Biochemist: The target is an XRE family transcriptional regulator from Bacillota, possibly one domain of it: MEIKDILSRIGFVRNQANLSARELSGRMGMSPQYMAQVESGRIVLTVEKLLEILEICNFPIDRFFSPDINDYNVDKELEKLINALSTEKKKHIIEFIKN

The starting antibody Fv, numbered sequentially along each chain, is: VH: EVKLHQSGAELVNPGASVKISCKAPGYSFADQFTEWVKQRPGHGLEWIGEIFPANGKTNYNEKFKDKATFTADTSSNTAYMQLSSLTSDDSAVYYCAKFRMAYWGQGTTVTVSS VL: DIELTQSPSSMYASLGERVTITCKASQDIILRLNWFQQKPGKSPKTLIYHASNLVDGVPSRFSGSGSGQDYSLIISSLEFEDMGIYYCLQRGYRGITFGGGTKLELK

Structure prediction before any mutation:
């Protein structure tokens, strides 16, 4: 994973949290241009700032580094639906997936 | 240094509304969240919520969503909090703050007469 | 919501003494902790942001440390002007929560 990929993923994470670059910069107490400059590669991003961005956006760090980050929203919806199911319905779904 | 100036103390009747202002320097107003905080003896400090003045986006603490309403006027660099349906529980000192709570206003005391 | 527990709730200290005030979070808050001071009848004044960063104009005798769930505010040599109540606060995606405060009084 290259730094370019990390910066692109930050843009994805921010957008799924419904935050503009200026809003996220303001939330962090930084200049209005901070996030735009981070995402374009003009500013070096520290690990501490990355963790702050992920917390503000409520995004799990393990999913941020996952190869399948684009599946995050689908996976989250699926988990919510599965957790609402009865044990009997869960068993039926397991049988369908195995077969 | 960011200086925030709040409107003066309010003495109000139960059931009324009050509107508190918070003026900031122009360079720090529109693109920085304005936070609102309540302080009462025995209840500590409570975050009421926030507004992003550039686009009017608000986030409210669920406890206060039916009590407080935020607005902002970028032409005057002033944020506002309106408190409605006042009761004695709303008597407190109210603060605005900016830049991740680094800078605080001087506070506005609201007293709801009984 | 994330709870912040400050210790002690009050304390006495002598001029020149090293003072340590602690703040424990109910979960890992990843250095998202501020410390502020409030003197009687005055508005709050932020001392430390992001756990260890000193706000411009705050005396260097103040410092912050910690990580995860456990954070400390340190006054290396207490001065008369340092009396007041000290609070921690944190900001997460669900909003801001505050510690209960620590009242610092001269012995």
């Amino acid at each position: 994973m290259e730094i370019k990929d990390i910066l692109s993923r930050i843009g994805f994470v921010r957008n799924q949290a419904n935050l503009s670059a200026r809003e996220l910069s303001g939330r962090m107490g930084m200049s209005p241009q901070y996030m735009a400059q981070v995402e374009s590669g003009r500013i070096v991003l520290t690990v501490e700032k990355l963790l702050e961005i992920l917390e503000i956006c409520n995004f799990p760090i393990d999913r941020f580094f996952s190869p399948d980050i684009n599946d995050y929203n689908v996976d989250k919806e699926l988990e919510k639906l599965i957790n609402a199911l009865s044990t009997e319905k869960k068993k039926h779904i397991i049988e369908f997936i195995k077969n | 240094e960011v200086k925030l100036h709040q409107s003066g103390a309010e003495l109000v009747n139960p059931g009324a509304s009050v509107k508190i202002s918070c003026k900031a320097p122009g360079y720090s107003f529109a693109d920085q969240f304005t936070e609102w905080v309540k302080q009462r003896p025995g209840h500590g400090l409570e975050w009421i919520g926030e507004i992003f003045p550039a686009n009017g986006k608000t986030n409210y603490n669920e406890k206060f969503k039916d009590k407080a309403t935020f607005t902002a006027d970028t032409s005057s660099n002033t944020a506002y909090m309106q408190l409605s349906s006042l009761t004695s529980d709303d008597s407190a000192v109210y603060y605005c703050a900016k830049f991740r709570m680094a800078y605080w206003g001087q506070g506005t005391t609201v007293t709801v007469s009984s | 919501d994330i709870e912040l527990t400050q210790s002690p709730s009050s304390m006495y200290a002598s001029l020149g003494e090293r003072v340590t005030i602690t703040c424990k979070a109910s979960q890992d808050i990843i250095l998202r902790l501020n410390w502020f001071q409030q003197k009687p009848g005055k508005s709050p004044k932020t001392l430390i942001y992001h756990a260890s960063n000193l706000v411009d104009g705050v005396p260097s005798r103040f410092s912050g440390s910690g990580s995860g769930q456990d954070y400390s505010l340190i006054i290396s040599s207490l001065e008369f002007e340092d009396m007041g109540i000290y609070y921690c606060l944190q900001r997460g995606y669900r909003g801001i929560t505050f510690g209960g405060g620590t009242k610092l009084e001269l012995k």

Structural biologist: Every complex here is modeled, and every binding outcome is a prediction drawn from those structures rather than a measurement.

Biochemist: What happens with heavy-chain F52P/F99H plus light-chain Y93D?

Structural biologist: Computed binding drops sharply. Heavy-chain F52, in CDR-H2, rests against target R22 and E23, while F99 grazes target G29 and light-chain Y93 lies against target N58. The candidate has no reliable pose, so losing aromatic packing is only a possible cause.

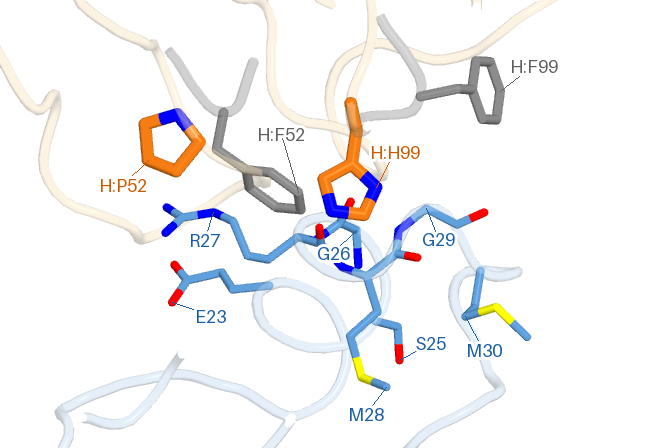
Heavy-chain F52P/F99H near target E23, R27 and G29, with old side chains gray, new ones orange and target residues blue. Throughout, dashed lines are the polar contacts of just the one model drawn; only those that persist from model to model count as bonds in the text.

Biochemist: And heavy-chain F52H/N59Q, both in CDR-H2?

Structural biologist: It is far less likely to bind, by the model, and finds no convincing placement. N59 only brushes target R27, so I suspect the smaller, more polar ring at 52, though neither mutation is isolated.

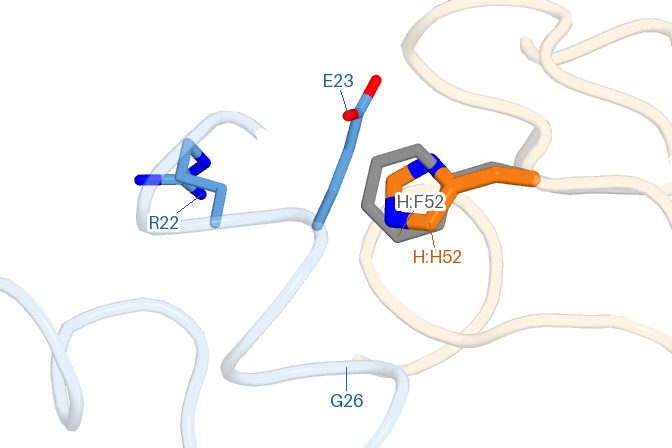
Heavy-chain F52H beside target R22, E23 and G26.

Biochemist: What about light-chain A51I/N53K, in CDR-L2?

Structural biologist: Computed binding rises substantially, and this becomes the template. Neither original residue holds a steady target contact, nor does I51, but K53 forms a salt bridge with target E48. Elsewhere, heavy-chain E35 pairs with target R27 and light-chain I30 gains packing and a backbone hydrogen bond with target E55, while heavy-chain R100 loses its bridge to target E52. The new charge pairs plausibly help, but the two mutations share the credit.

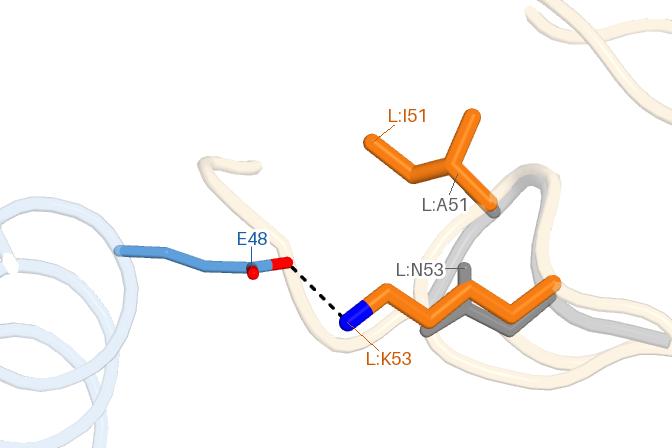
Light-chain A51I/N53K with target E48.

Biochemist: How does heavy-chain Q32Y/F33T/R100M fare on that template?

Structural biologist: By the model, it is much less likely to bind. In CDR-H1, Q32 hydrogen-bonds to the backbone of target M30, and F33 covers target E23 and R27; R100 in CDR-H3 makes only glancing contact. Threonine may leave too much uncovered, but no trustworthy pose emerges to check.

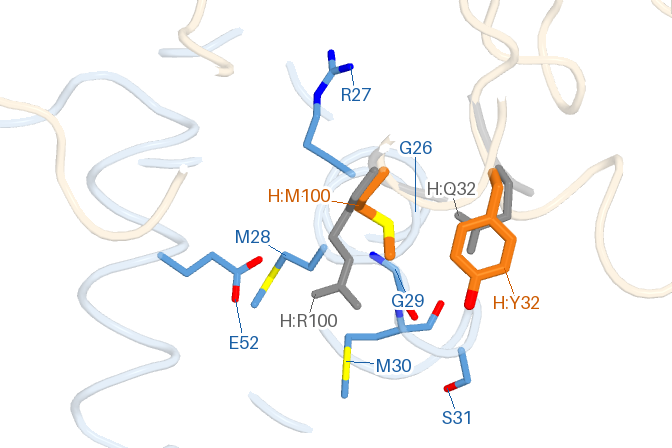
Heavy-chain Q32Y/R100M near target G26, M30 and E52.

Biochemist: What does heavy-chain N55H/N59D do?

Structural biologist: Computed binding holds about level, so the template stays. Histidine keeps the asparagine's hydrogen bond to target E23 and adds packing on R22 and E23, while D59 gives up a faint touch on target R27. Preserving that bond may explain the tolerance.

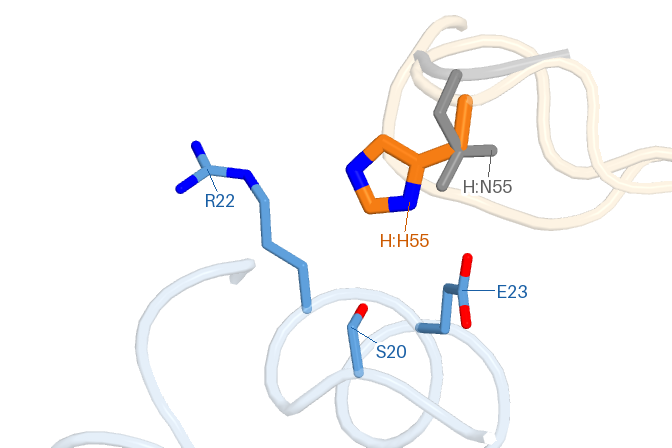
Heavy-chain N55H beside target S20, R22 and E23.

Biochemist: And heavy-chain E50F/R100K with light-chain Y93F?

Structural biologist: That brings a steep fall in computed binding, with no dependable pose. The swaps at 100 and 93 are fairly conservative, whereas E50F removes a CDR-H2 salt bridge to target R27. That is my main suspect.

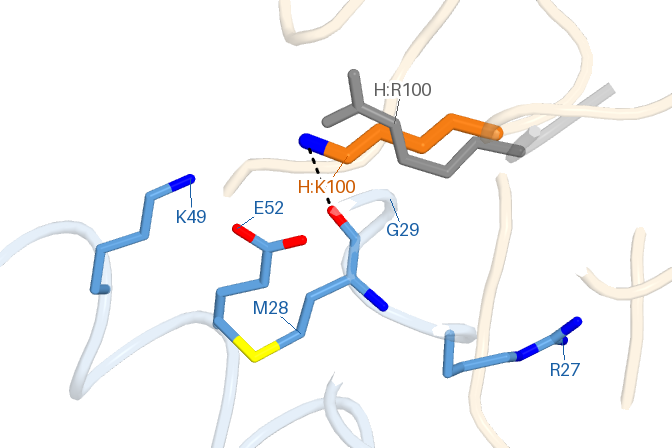
Heavy-chain R100K near target R27, M28 and E52.

Biochemist: Where does heavy-chain F52I/K57R land?

Structural biologist: It is far less likely to bind, by the model. K57 in CDR-H2 bridges to target E23 and hydrogen-bonds to the backbone of target N18. Arginine keeps the charge but alters the geometry, and isoleucine lacks the flat face of F52. Either might explain why the pose becomes uncertain.

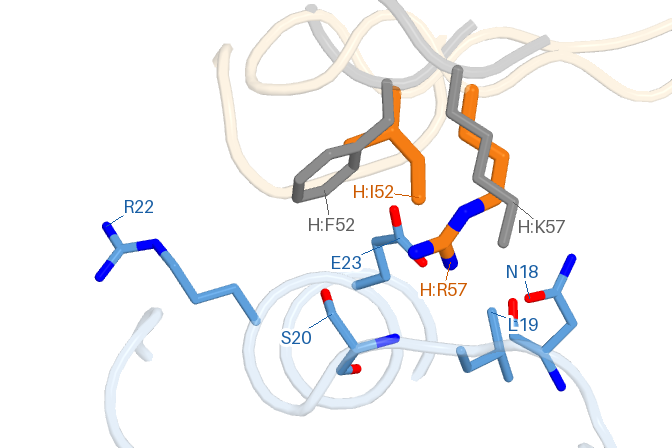
Heavy-chain F52I/K57R near target N18, R22 and E23.

Biochemist: What of heavy-chain E50Y with light-chain L31V/K53T?

Structural biologist: Computed binding goes far down, and the model cannot place the antibody with confidence. The candidate removes the charges that pair with target R27 and E48. It also shortens L31 in CDR-L1, which nestles against target E48, L51 and E52. These losses could compound.

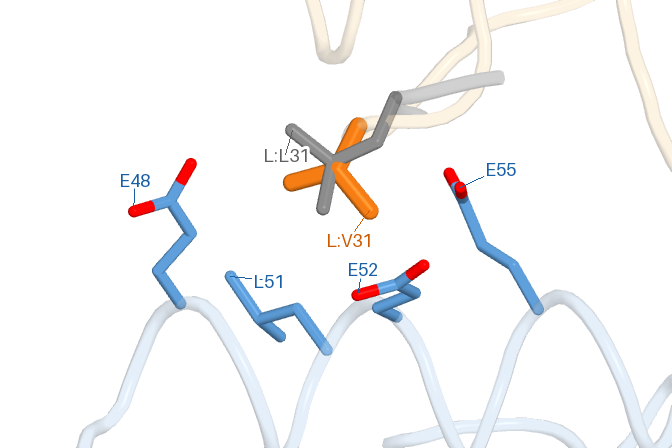
Light-chain L31V among target E48, L51, E52 and E55.

Biochemist: And heavy-chain D31I/N55H plus light-chain K53H?

Structural biologist: The model rates it much less likely to bind and gives no firm pose. N55H is tolerated alongside N59D, so suspicion falls on the others. Isoleucine cannot replace the salt bridge from D31, in CDR-H1, to target R22, and a mostly neutral histidine is a poor partner for target E48.

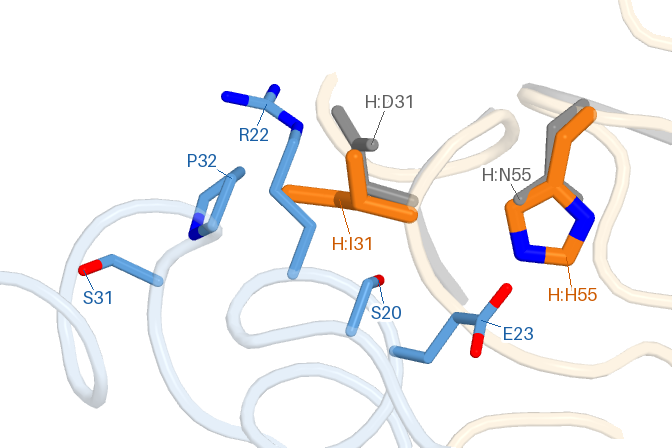
Heavy-chain D31I/N55H near target R22, E23 and P32.

Biochemist: How about heavy-chain F33Q/F52Y?

Structural biologist: Computed binding falls a long way, without a credible pose. Both phenylalanines lie against target E23, each beside an arginine. Glutamine removes one ring and tyrosine adds a hydroxyl to the other, so this patch may prefer nonpolar faces.

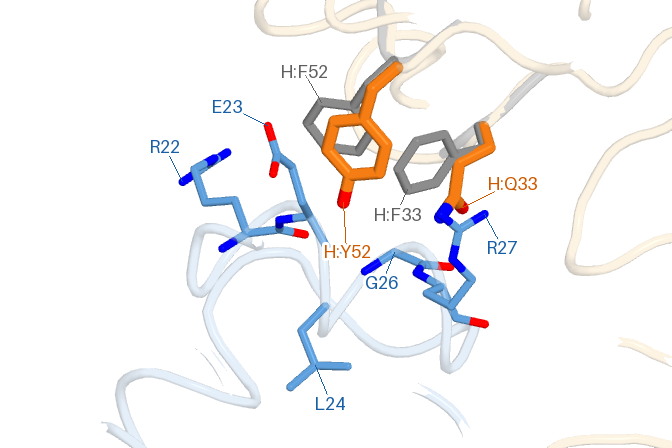
Heavy-chain F33Q/F52Y near target R22, E23 and R27.

Biochemist: What comes of heavy-chain S28T with light-chain V55I/Y93G?

Structural biologist: This candidate is more likely to bind, by the model, and takes over as the template. Positions 28 and 55 have no steady target contact before or after. In CDR-L3, light-chain 93 trades tyrosine's packing on target A17 and N58 for a main-chain hydrogen bond with the backbone of target E55. Glycine's flexibility may allow that approach, though its contribution is not isolated.

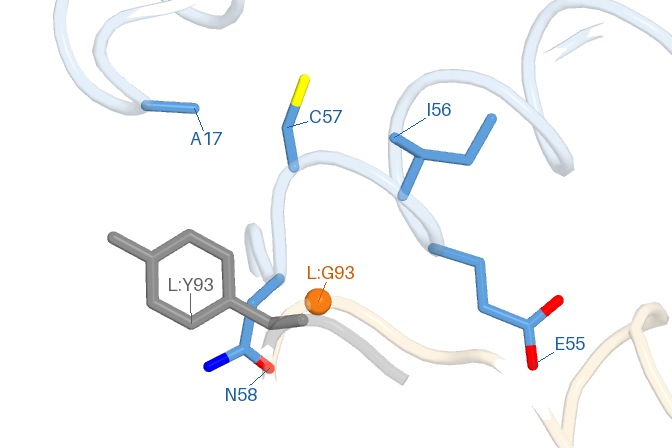
Light-chain Y93G near target A17, E55 and N58.

Biochemist: And heavy-chain F33P/F52L with light-chain L31Y?

Structural biologist: Computed binding declines steeply, leaving no reliable pose. Both rings over target E23 are gone, and proline may distort CDR-H1. Tyrosine could also crowd the spot where L31 meets target E48 and E52.

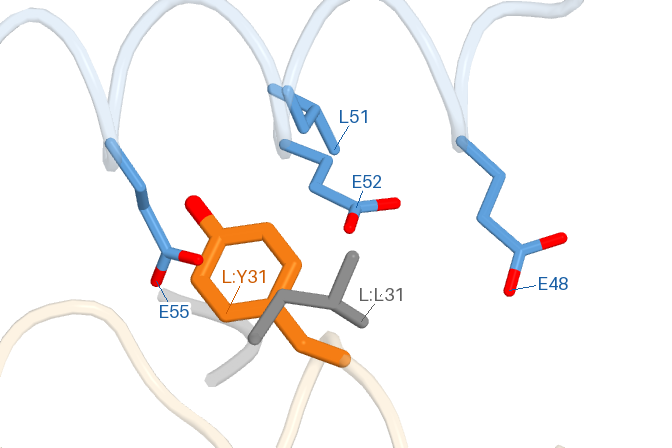
Light-chain L31Y among target E48, L51, E52 and E55.

Biochemist: What about heavy-chain A30T/F99G with light-chain R32L?

Structural biologist: Computed binding goes up, making this the template. T30 newly grazes target R22, while position 99 has no steady contact either way. In CDR-L1, leucine keeps the arginine's packing on target E52, E55 and I56 and its backbone hydrogen bond to E55, but loses the bridge to E52.

Biochemist: Does anything replace that bridge?

Structural biologist: Light-chain R91 does. It leaves a like-charge encounter with target R27, hydrogen-bonds to that residue's backbone and pairs with E52. Light-chain R94 also settles against target N58, while heavy-chain Q32 loses packing on target G26 and R100 loses a hydrogen bond to the target M28 backbone. Less crowding of positive charge may be the benefit, but no mutation earns sole credit.

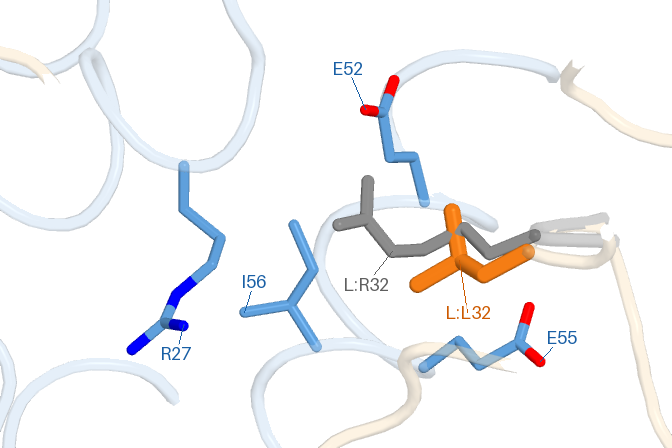
Light-chain R32L near target R27, E52, E55 and I56.

Biochemist: How does heavy-chain N55S with light-chain G92K compare?

Structural biologist: Computed binding is essentially unchanged, and the template stands. Serine still hydrogen-bonds to target E23. K92 packs against target E55, which glycine only skims, and light-chain H50 meets target E52. However, R91 loses its bridge and hydrogen bond, returning near the charge of target R27, and R94 leaves target N58. Gains and losses may cancel.

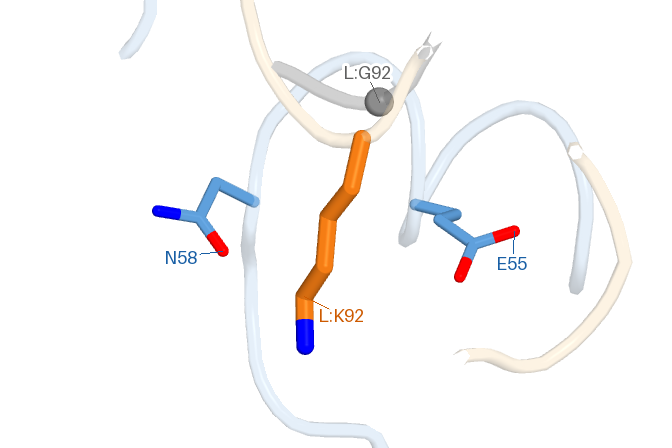
Light-chain G92K beside target E55 and N58.

Biochemist: And heavy-chain F33E with light-chain G92N/G93M?

Structural biologist: By the model, it is far less likely to bind, and its placement is unresolved. F33E replaces a packing ring with a negative charge near target E23, and methionine might disturb the backbone bond between G93 and target E55.

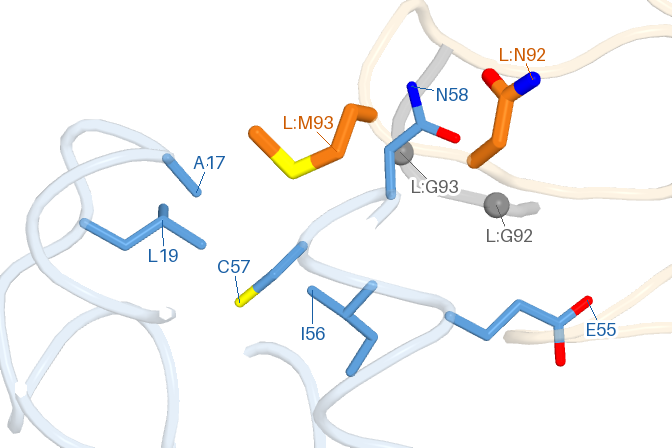
Light-chain G92N/G93M near target E55, I56 and N58.

Biochemist: Which design is best overall?

Structural biologist: The template carrying heavy-chain S28T/A30T/F99G and light-chain R32L/A51I/N53K/V55I/Y93G. It has a confident modeled interface and is far more likely to bind than the start, by the model: VH: EVKLHQSGAELVNPGASVKISCKAPGYTFTDQFTEWVKQRPGHGLEWIGEIFPANGKTNYNEKFKDKATFTADTSSNTAYMQLSSLTSDDSAVYYCAKGRMAYWGQGTTVTVSS VL: DIELTQSPSSMYASLGERVTITCKASQDIILLLNWFQQKPGKSPKTLIYHISKLIDGVPSRFSGSGSGQDYSLIISSLEFEDMGIYYCLQRGGRGITFGGGTKLELK

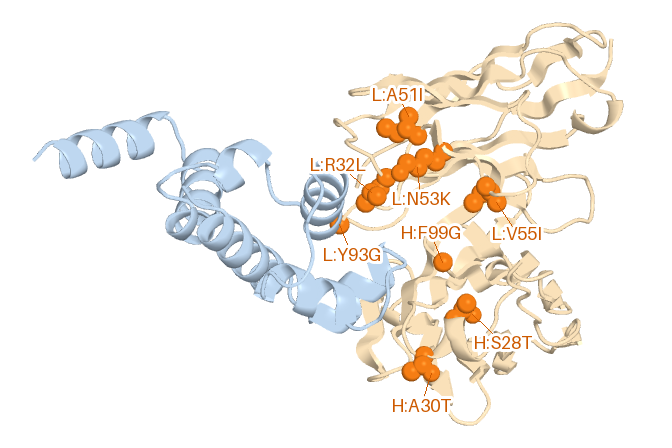
The whole final complex, target pale blue and binder pale orange, with side chains that differ from the start as orange spheres.

Biochemist: So what does this target want?

Structural biologist: The predictions favor complementary charges around close packing on two helical patches. At target R22, E23 and R27, that means heavy-chain acids at 31, 35 and 50, lysine at 57, and phenylalanines at 33 and 52. Heavy-chain 55 accepts asparagine, histidine or serine, each hydrogen-bonding to E23.

Along target E48 to I56, they favor aliphatic side chains at light-chain 30 to 32, K53 facing E48, R91 facing E52, and glycine at 93. The backbones of light-chain 30 to 32 and 93 all engage target E55.

They argue against replacing heavy-chain F33 or F52, removing the charge at heavy-chain D31 or E50 or light-chain K53, and resizing light-chain L31. Those mutations always come with others, so each warning remains an inference.